# Minibinder variants against an Archaeoglobus DUF371 protein

The binder covers a surface made mostly of loops on a DUF371 domain-containing protein from Archaeoglobus. The patch includes several arginines, a histidine, an aspartate and a tyrosine. The 68-residue minibinder meets it with its second and third helices and adjoining loops.

Target sequence: MFKIFAHGHKNIRATHRTTFEITKSEHLTPRGDCIIGVGADKGLPDIPESFKQLLKKGHFFEVELLLPDYGLSEKVVGRGDASLTLSHPEDIVVRKSNYTCPRTLLVKANKAAADLSREMVEYLKEKNTELVFTLRPLKAAEMRD

Starting binder sequence: MKLSDVREKLSKIVPSDNDVPDAVHVIEVAGKANDEEMVKKFLREDDLEDKMDEIVEIYRQYAKAVNQ

Folding the sequences together gives this model.
Amino acid sequence: MFKIFAHGHKNIRATHRTTFEITKSEHLTPRGDCIIGVGADKGLPDIPESFKQLLKKGHFFEVELLLPDYGLSEKVVGRGDASLTLSHPEDIVVRKSNYTCPRTLLVKANKAAADLSREMVEYLKEKNTELVFTLRPLKAAEMRD
Amino acid sequence: MKLSDVREKLSKIVPSDNDVPDAVHVIEVAGKANDEEMVKKFLREDDLEDKMDEIVEIYRQYAKAVNQ
């Protein structure tokens, strides 16, 4: 498993229909509608090399978004792609589409920011809400359903 | 037209600060590849189809400049 710790922000809206994002930046305006966590302690370059190899082979991964203070979690499934560079120093983007860029972690994801529960999003509007982002590769048995 | 000009123009018509850097990147890549359909596909898939004509025009100006 690979974990990133981030936190909420008053301007989190999570209304973007095709992506969600966590970022190492602490700055967010209401126009940043894909962002669900700020002040992340890690970025794409920090991903373990074994995970980067699986991502570049197009393996499926699960992201768990956990608010430990509230016992709320959401799970998102997406896949890697051979075109991923995993190089952006601050931003980590998960996408429903197959578009890739230096910010992209996963493509063909089953959820974007707008798909997350509004209860979770309302808690994320508090600066002190901790968000735990956990990345793990999926096994073939987990993909059958 | 430079990429900074592309970014400035896109910031005025695209409401999401997430979509601006993605659109800049796709315009740069598509311009080098001379592949307008790459831009159109991105716009359809990222919910920007209502801005299609404006963004494709920006792409065309960029692609023309890059290929001179």

All structures and outcomes here are computed, and none is measured. Every swap is in the binder, and each variant is built on the running best, initially the starting design.

## 1. N18V

Binder N18, in helix 2, rests against target C34 and hydrogen-bonds to target R103. The N18V variant, modelled in complex with the target, is seemingly a weaker binder. It has no reliable pose, so its contacts are unknown. Valine lacks asparagine's amide, and losing that hold on R103 may be the cost.

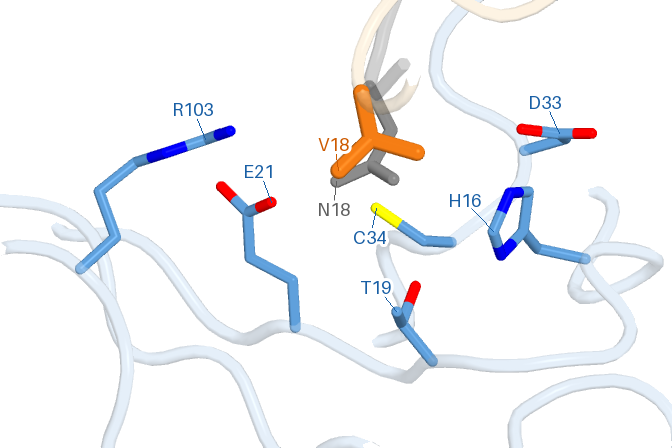
N18V near target H16, C34 and R103, with the old side chain gray, the new one orange and target residues blue. Each close-up shows one of several predicted models, with close polar atoms joined by dashes; the discussion ignores those that don't recur across predictions.

## 2. D17L/D46N/D47E

Binder D17 forms a salt bridge with target R31, binder D46 hydrogen-bonds to target T18, and binder D47 pairs with target R17. Scored against the running best, this variant has far worse predicted binding. The model cannot place it with confidence. Leucine's inability to pair with R31 is a plausible cause, though any of the swaps could contribute.

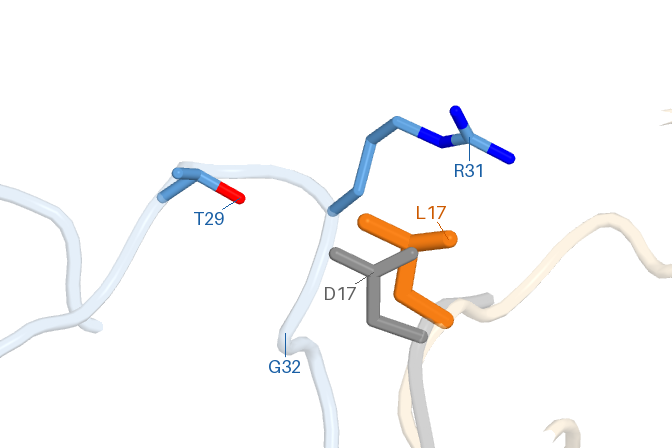
D17L beside target T29, R31 and G32.

## 3. S16A/V26A/F42L

The binder's loop residue S16 hydrogen-bonds to target D33, while its V26 (helix 2) and F42 (helix 3) lie against target Y99. If we introduce these swaps, we see much looser predicted binding. No dependable pose emerges. Removing a hydroxyl and shrinking the side chains around the tyrosine could each be responsible.

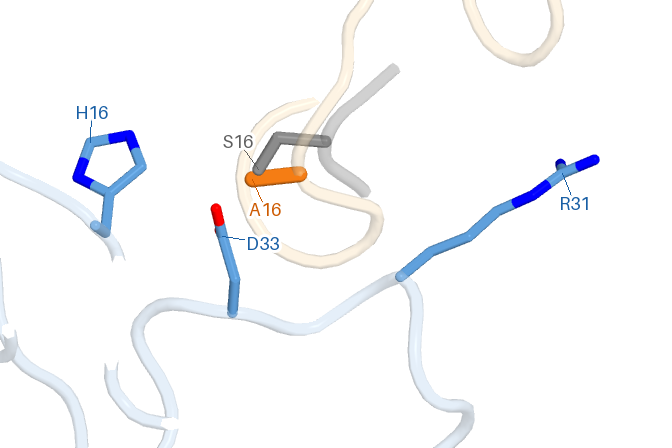
S16A with target H16, R31 and D33.

## 4. V14T/F42L/D46Q

Binder V14, in a loop, bonds to target R31 through its backbone; binder F42 touches target Y99, and binder D46 bonds to target T18. Introducing these swaps is expected to lower binding sharply. The pose is uncertain. F42L recurs from the previous variant, which casts suspicion on the loss of the aromatic ring without isolating it.

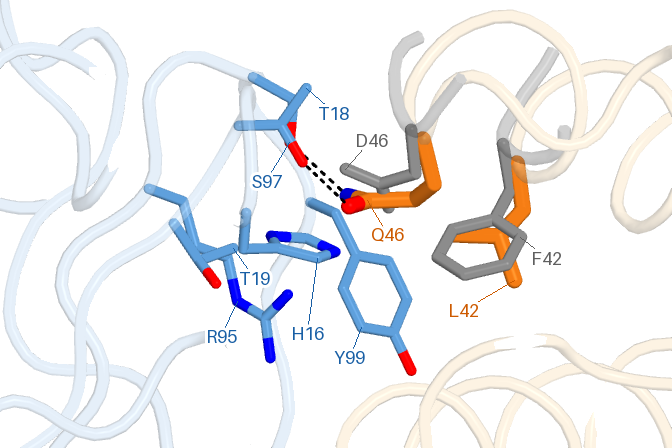
D46Q and F42L near target T18, S97 and Y99.

## 5. N18D/D19G/H25R

On binder helix 2, N18 contacts target C34 and R103, D19 hydrogen-bonds to target H16, and H25 bonds to target Y99 while resting on C101 and P102. The modelled variant appears to be a far weaker binder, with no settled pose. Glycine may loosen the helix, and arginine brings positive charge to an arginine-rich surface.

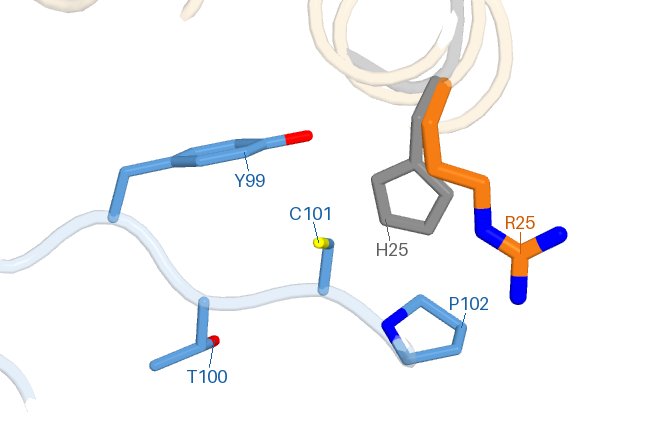
H25R, overlaid on the earlier design's pose, with target Y99, C101 and P102.

## 6. D17M

Binder D17, at the start of helix 2, holds target R31 through a salt bridge, close packing and a backbone hydrogen bond. Against the running best, D17M is predicted to bind worse. Its placement is unresolved. Methionine, like leucine earlier, offers bulk without charge, suggesting that R31 favors an acidic partner.

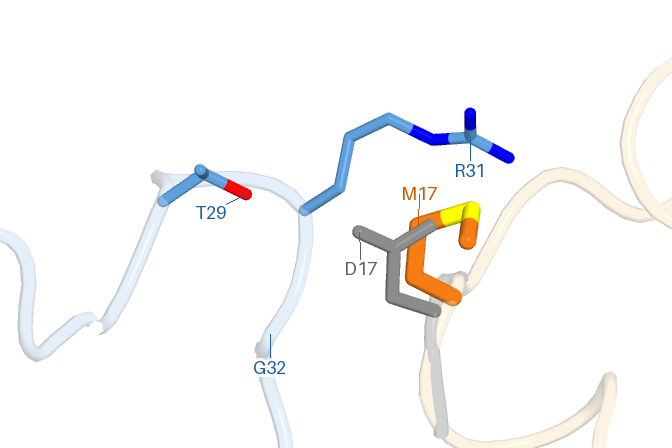
D17M beside target T29, R31 and G32.

## 7. D22E/F42I/E45K

Binder D22, in helix 2, forms salt bridges with target R95 and R103 and contacts Y99. Binder F42 also meets Y99, while binder E45 only grazes target T18, S97 and N98. With these swaps, we see much looser binding in the model and no trustworthy pose. Glutamate may reach too far, but the lost ring and the charge reversal are equally open explanations.

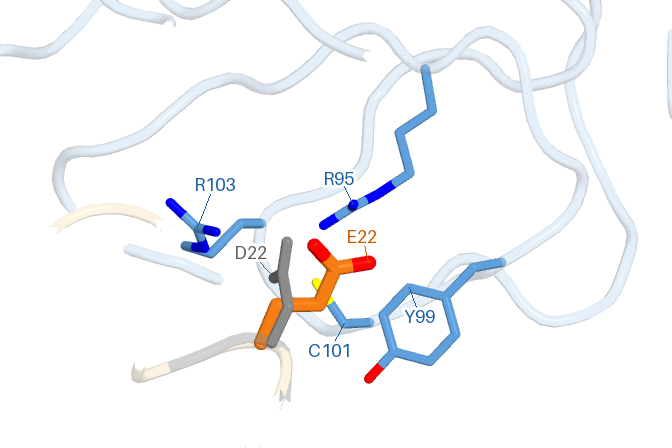
D22E, superimposed on the earlier design's pose, with target R95, Y99 and R103.

## 8. S16D/P21I/D46E

Binder S16 bonds to target D33, binder P21 in helix 2 only brushes target R103, and binder D46 bonds to target T18. Introducing these swaps is predicted to raise binding, and the variant becomes the running best.

I21 now packs against R103, although binder N18 loses its backbone bond to that arginine. E46 hydrogen-bonds to target S97 as well as T18. Binder D16 lies against target H16 and D33 and bonds to the D33 backbone, at the price of bringing like charges together. Isoleucine's added packing and glutamate's reach could each explain the gain.

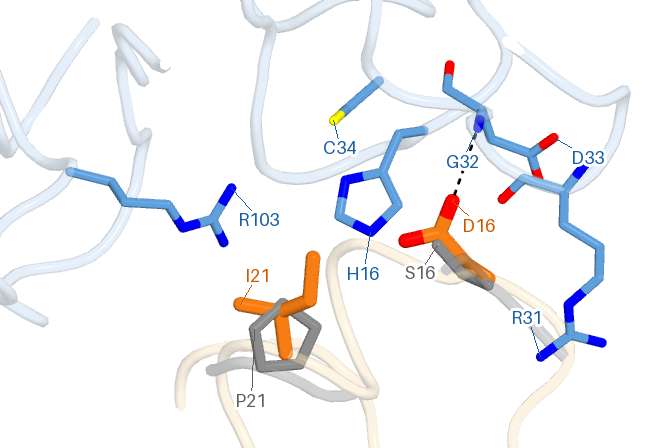
S16D and P21I near target H16, D33 and R103.

## 9. D16S/N18V/E46N

Binder D16 sits beside target D33, binder N18 contacts target C34 and R103, and binder E46 bonds to target T18 and S97. Modelled with the target, this variant is seemingly a stronger binder. It becomes the running best, retaining I21.

The restored serine hydrogen-bonds to D33 without the repulsion, V18 nestles against target H16 and C34, and N46 keeps the bond to S97. N18V alone was unfavorable in the starting design. Perhaps it is acceptable once I21 covers R103, or perhaps the other swaps outweigh its cost.

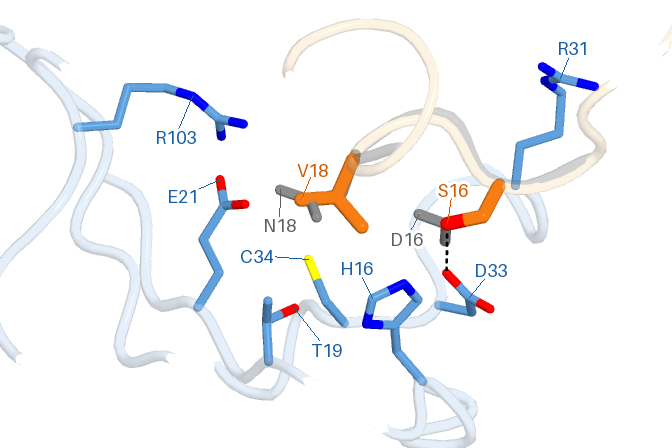
N18V and D16S with target H16, D33, C34 and R103.

## 10. F42T

Binder F42 presses against target Y99 from helix 3. Compared with the running best, F42T has far worse computed binding, and no convincing pose is found. This isolates a position at which leucine and isoleucine also accompanied large losses. The large ring probably supports the tyrosine, and possibly the binder's own fold, in a way smaller side chains cannot.

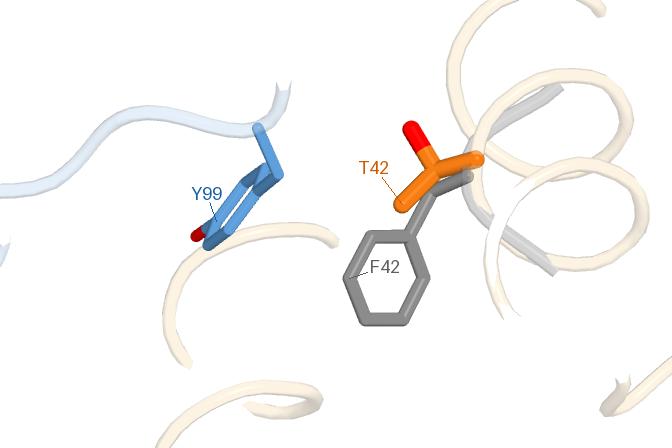
F42T, laid over the earlier design's pose, beside target Y99.

## 11. S16D

Binder S16 hydrogen-bonds to target D33. If we introduce S16D alone, we see much looser predicted binding. The aspartate packs against target H16 and D33, with its negative charge close to that of D33, so repulsion is the likely cause. Variant 8 may therefore have improved despite this swap, and its reversal may have helped variant 9.

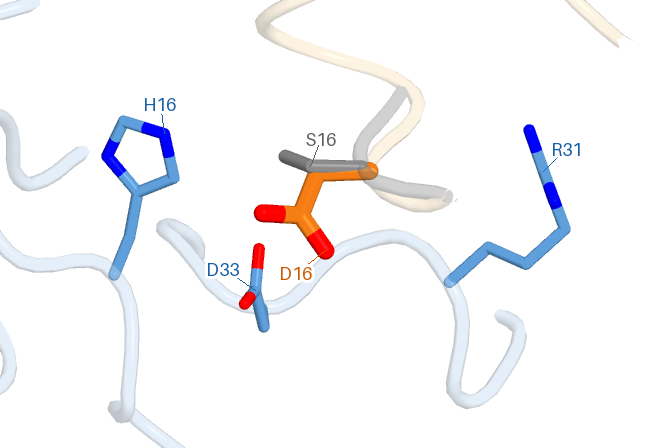
S16D with target H16, R31 and D33.

## 12. P15L/V18N/D47G

The backbone of binder P15 bonds to target R31, binder V18 touches target H16 and C34, and binder D47, in a loop, pairs with target R17. Introducing these swaps is predicted to leave binding about the same, and the running best stays.

L15 only skims R31, N18 touches C34 and regains a bond to R103, and G47 makes no lasting contact. The R17 salt bridge seems dispensable here, although gains and losses could be cancelling.

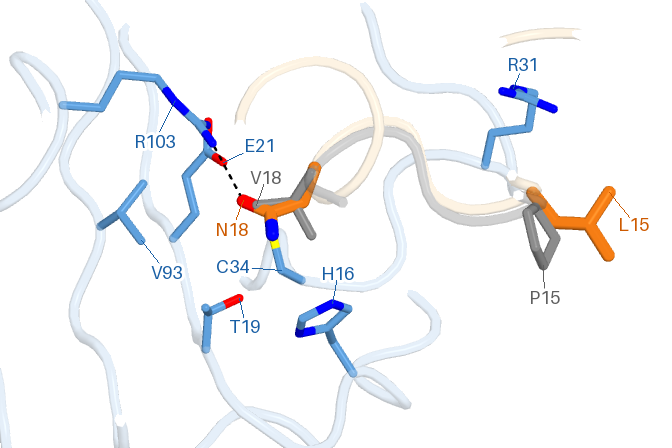
V18N and P15L near target H16, R31, C34 and R103.

## 13. S16Q/H25R/E45Q

Binder S16 bonds to target D33, binder H25 contacts target Y99, C101 and P102, and binder E45 lightly touches target S97. In the modelled complex, this variant looks like a far weaker binder. Its position is poorly defined. Glutamine may be too long for serine's place, and arginine may fit badly where the compact histidine ring sat.

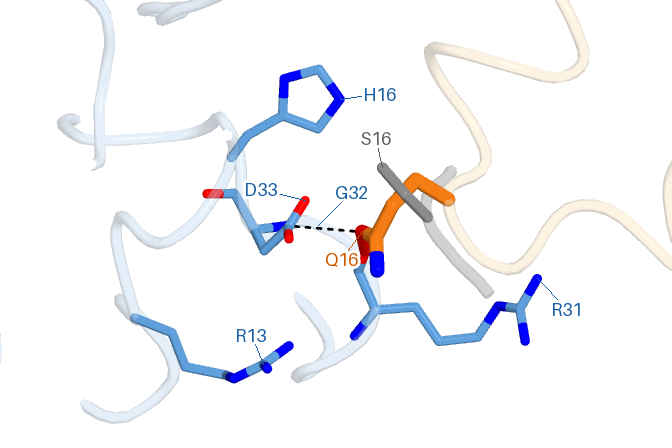
S16Q near target H16, R31 and D33.

## 14. I21W/H25L/V26M

Along binder helix 2, I21 lies against target R103, H25 against target Y99, C101 and P102, and V26 against Y99. Set against the running best, the variant's predicted binding is far worse, with no reliable pose. Tryptophan and methionine may crowd the interface, while leucine cannot supply histidine's hydrogen bond to the tyrosine.

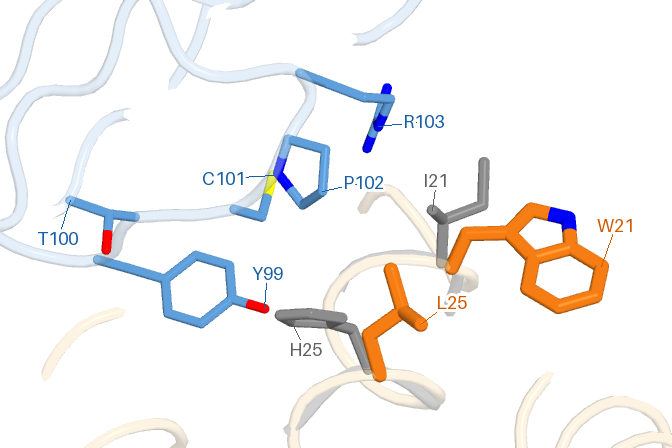
H25L and I21W, overlaid on the earlier design's pose, with target Y99, P102 and R103.

## 15. D22N/F42L/D47H

Binder D22 pairs with target R95 and R103, binder F42 meets target Y99, and binder D47 pairs with target R17. With these swaps, the model points to much looser binding and cannot settle on a pose. Asparagine keeps aspartate's shape without its charge, but the accompanying changes, especially F42L, prevent a clean test of charge.

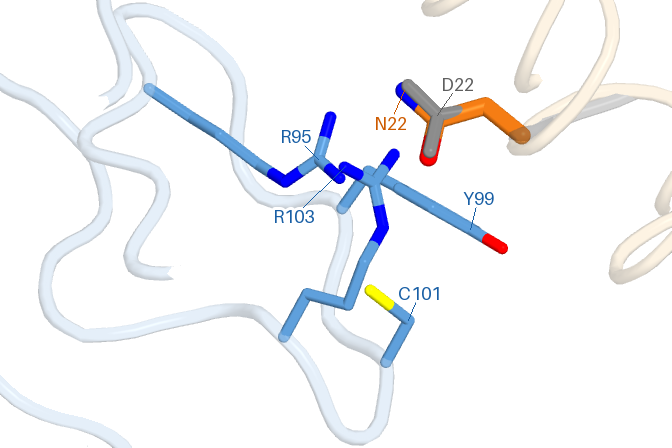
D22N, superimposed on the earlier design's pose, with target R95, Y99 and R103.

## 16. D22Y

Binder D22 bridges target R95 and R103 while touching Y99. Introducing D22Y is expected to lower binding greatly. The resulting pose is uncertain. A bulky neutral ring probably cannot replace a small carboxylate between these arginines. The losses in variants carrying glutamate or asparagine are consistent with both length and charge mattering.

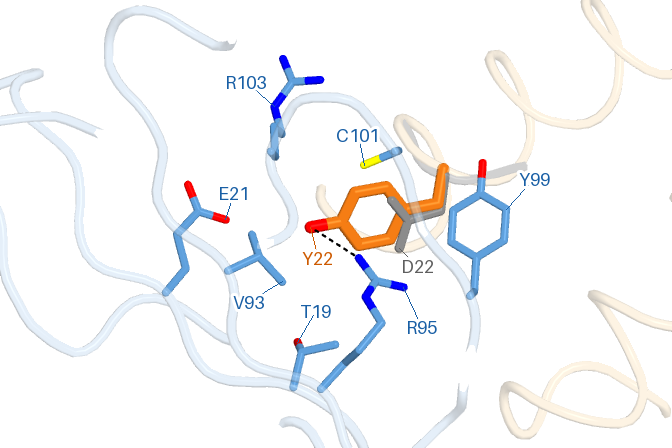
D22Y among target R95, Y99 and R103.

## 17. P15E/D19L/D47T

Binder P15 bonds to target R31 through its backbone, binder D19 bonds to and rests on target H16, and binder D47 pairs with target R17. This variant, as modelled, is seemingly a much weaker binder and lacks a dependable pose. Positions 15 and 47 tolerated other swaps in variant 12, so suspicion leans toward D19L, which removes the histidine's polar partner.

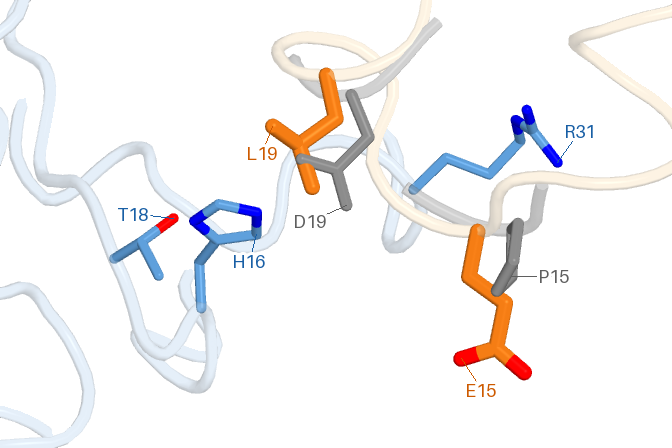
D19L and P15E, laid over the earlier design's pose, with target H16, T18 and R31.

## 18. V14S

Binder V14 reaches target R31 through a backbone hydrogen bond. Scored against the running best, V14S is predicted to bind better, and it is carried forward. Serine keeps that bond, while neighboring binder P15 loses its own to R31. The contacts do not explain the gain.

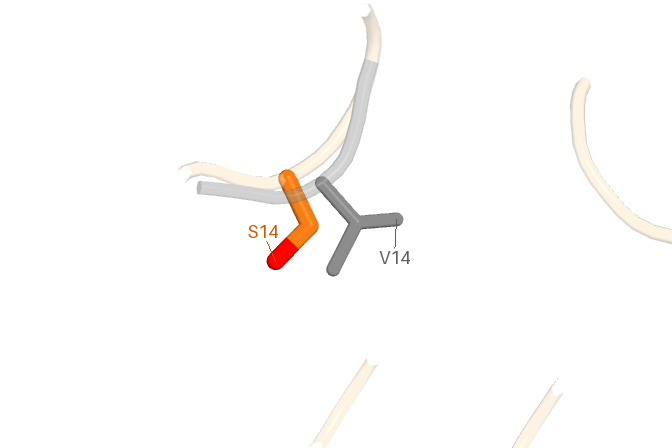
V14S, with no target residue close enough to be drawn.

## What this target wants from a binder

The best design overall is V14S/N18V/P21I/D46N. It has a confidently modelled interface and far better predicted binding than the start.

Final binder sequence: MKLSDVREKLSKISPSDVDVIDAVHVIEVAGKANDEEMVKKFLRENDLEDKMDEIVEIYRQYAKAVNQ

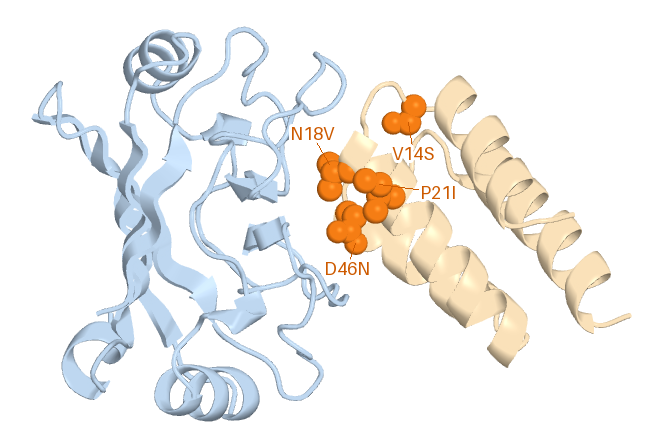
The final complex, with the target pale blue, the binder pale orange and side chains that differ from the start as orange spheres.

The predictions favor aspartate at binder position 22, between target R95 and R103, and at binder position 17, against target R31. They also favor phenylalanine at binder position 42 against target Y99, and a small, neutral serine at binder position 16 facing target D33. Each of these preferences is supported by a single swap, as is serine over valine at position 14.

Evidence from combined swaps is less certain. It favors keeping binder D19 on target H16, and binder H25 and V26 around target Y99. Isoleucine at binder position 21, packing on target R103, and asparagine at 46, bonding to target S97, both arrive in improved variants. Binder positions 15, 18 and 47 show some latitude, depending on the swaps around them.

The predictions argue against placing an acid beside target D33, replacing binder D17 or D22 with bulky neutral residues, and shrinking the side chains that surround target Y99.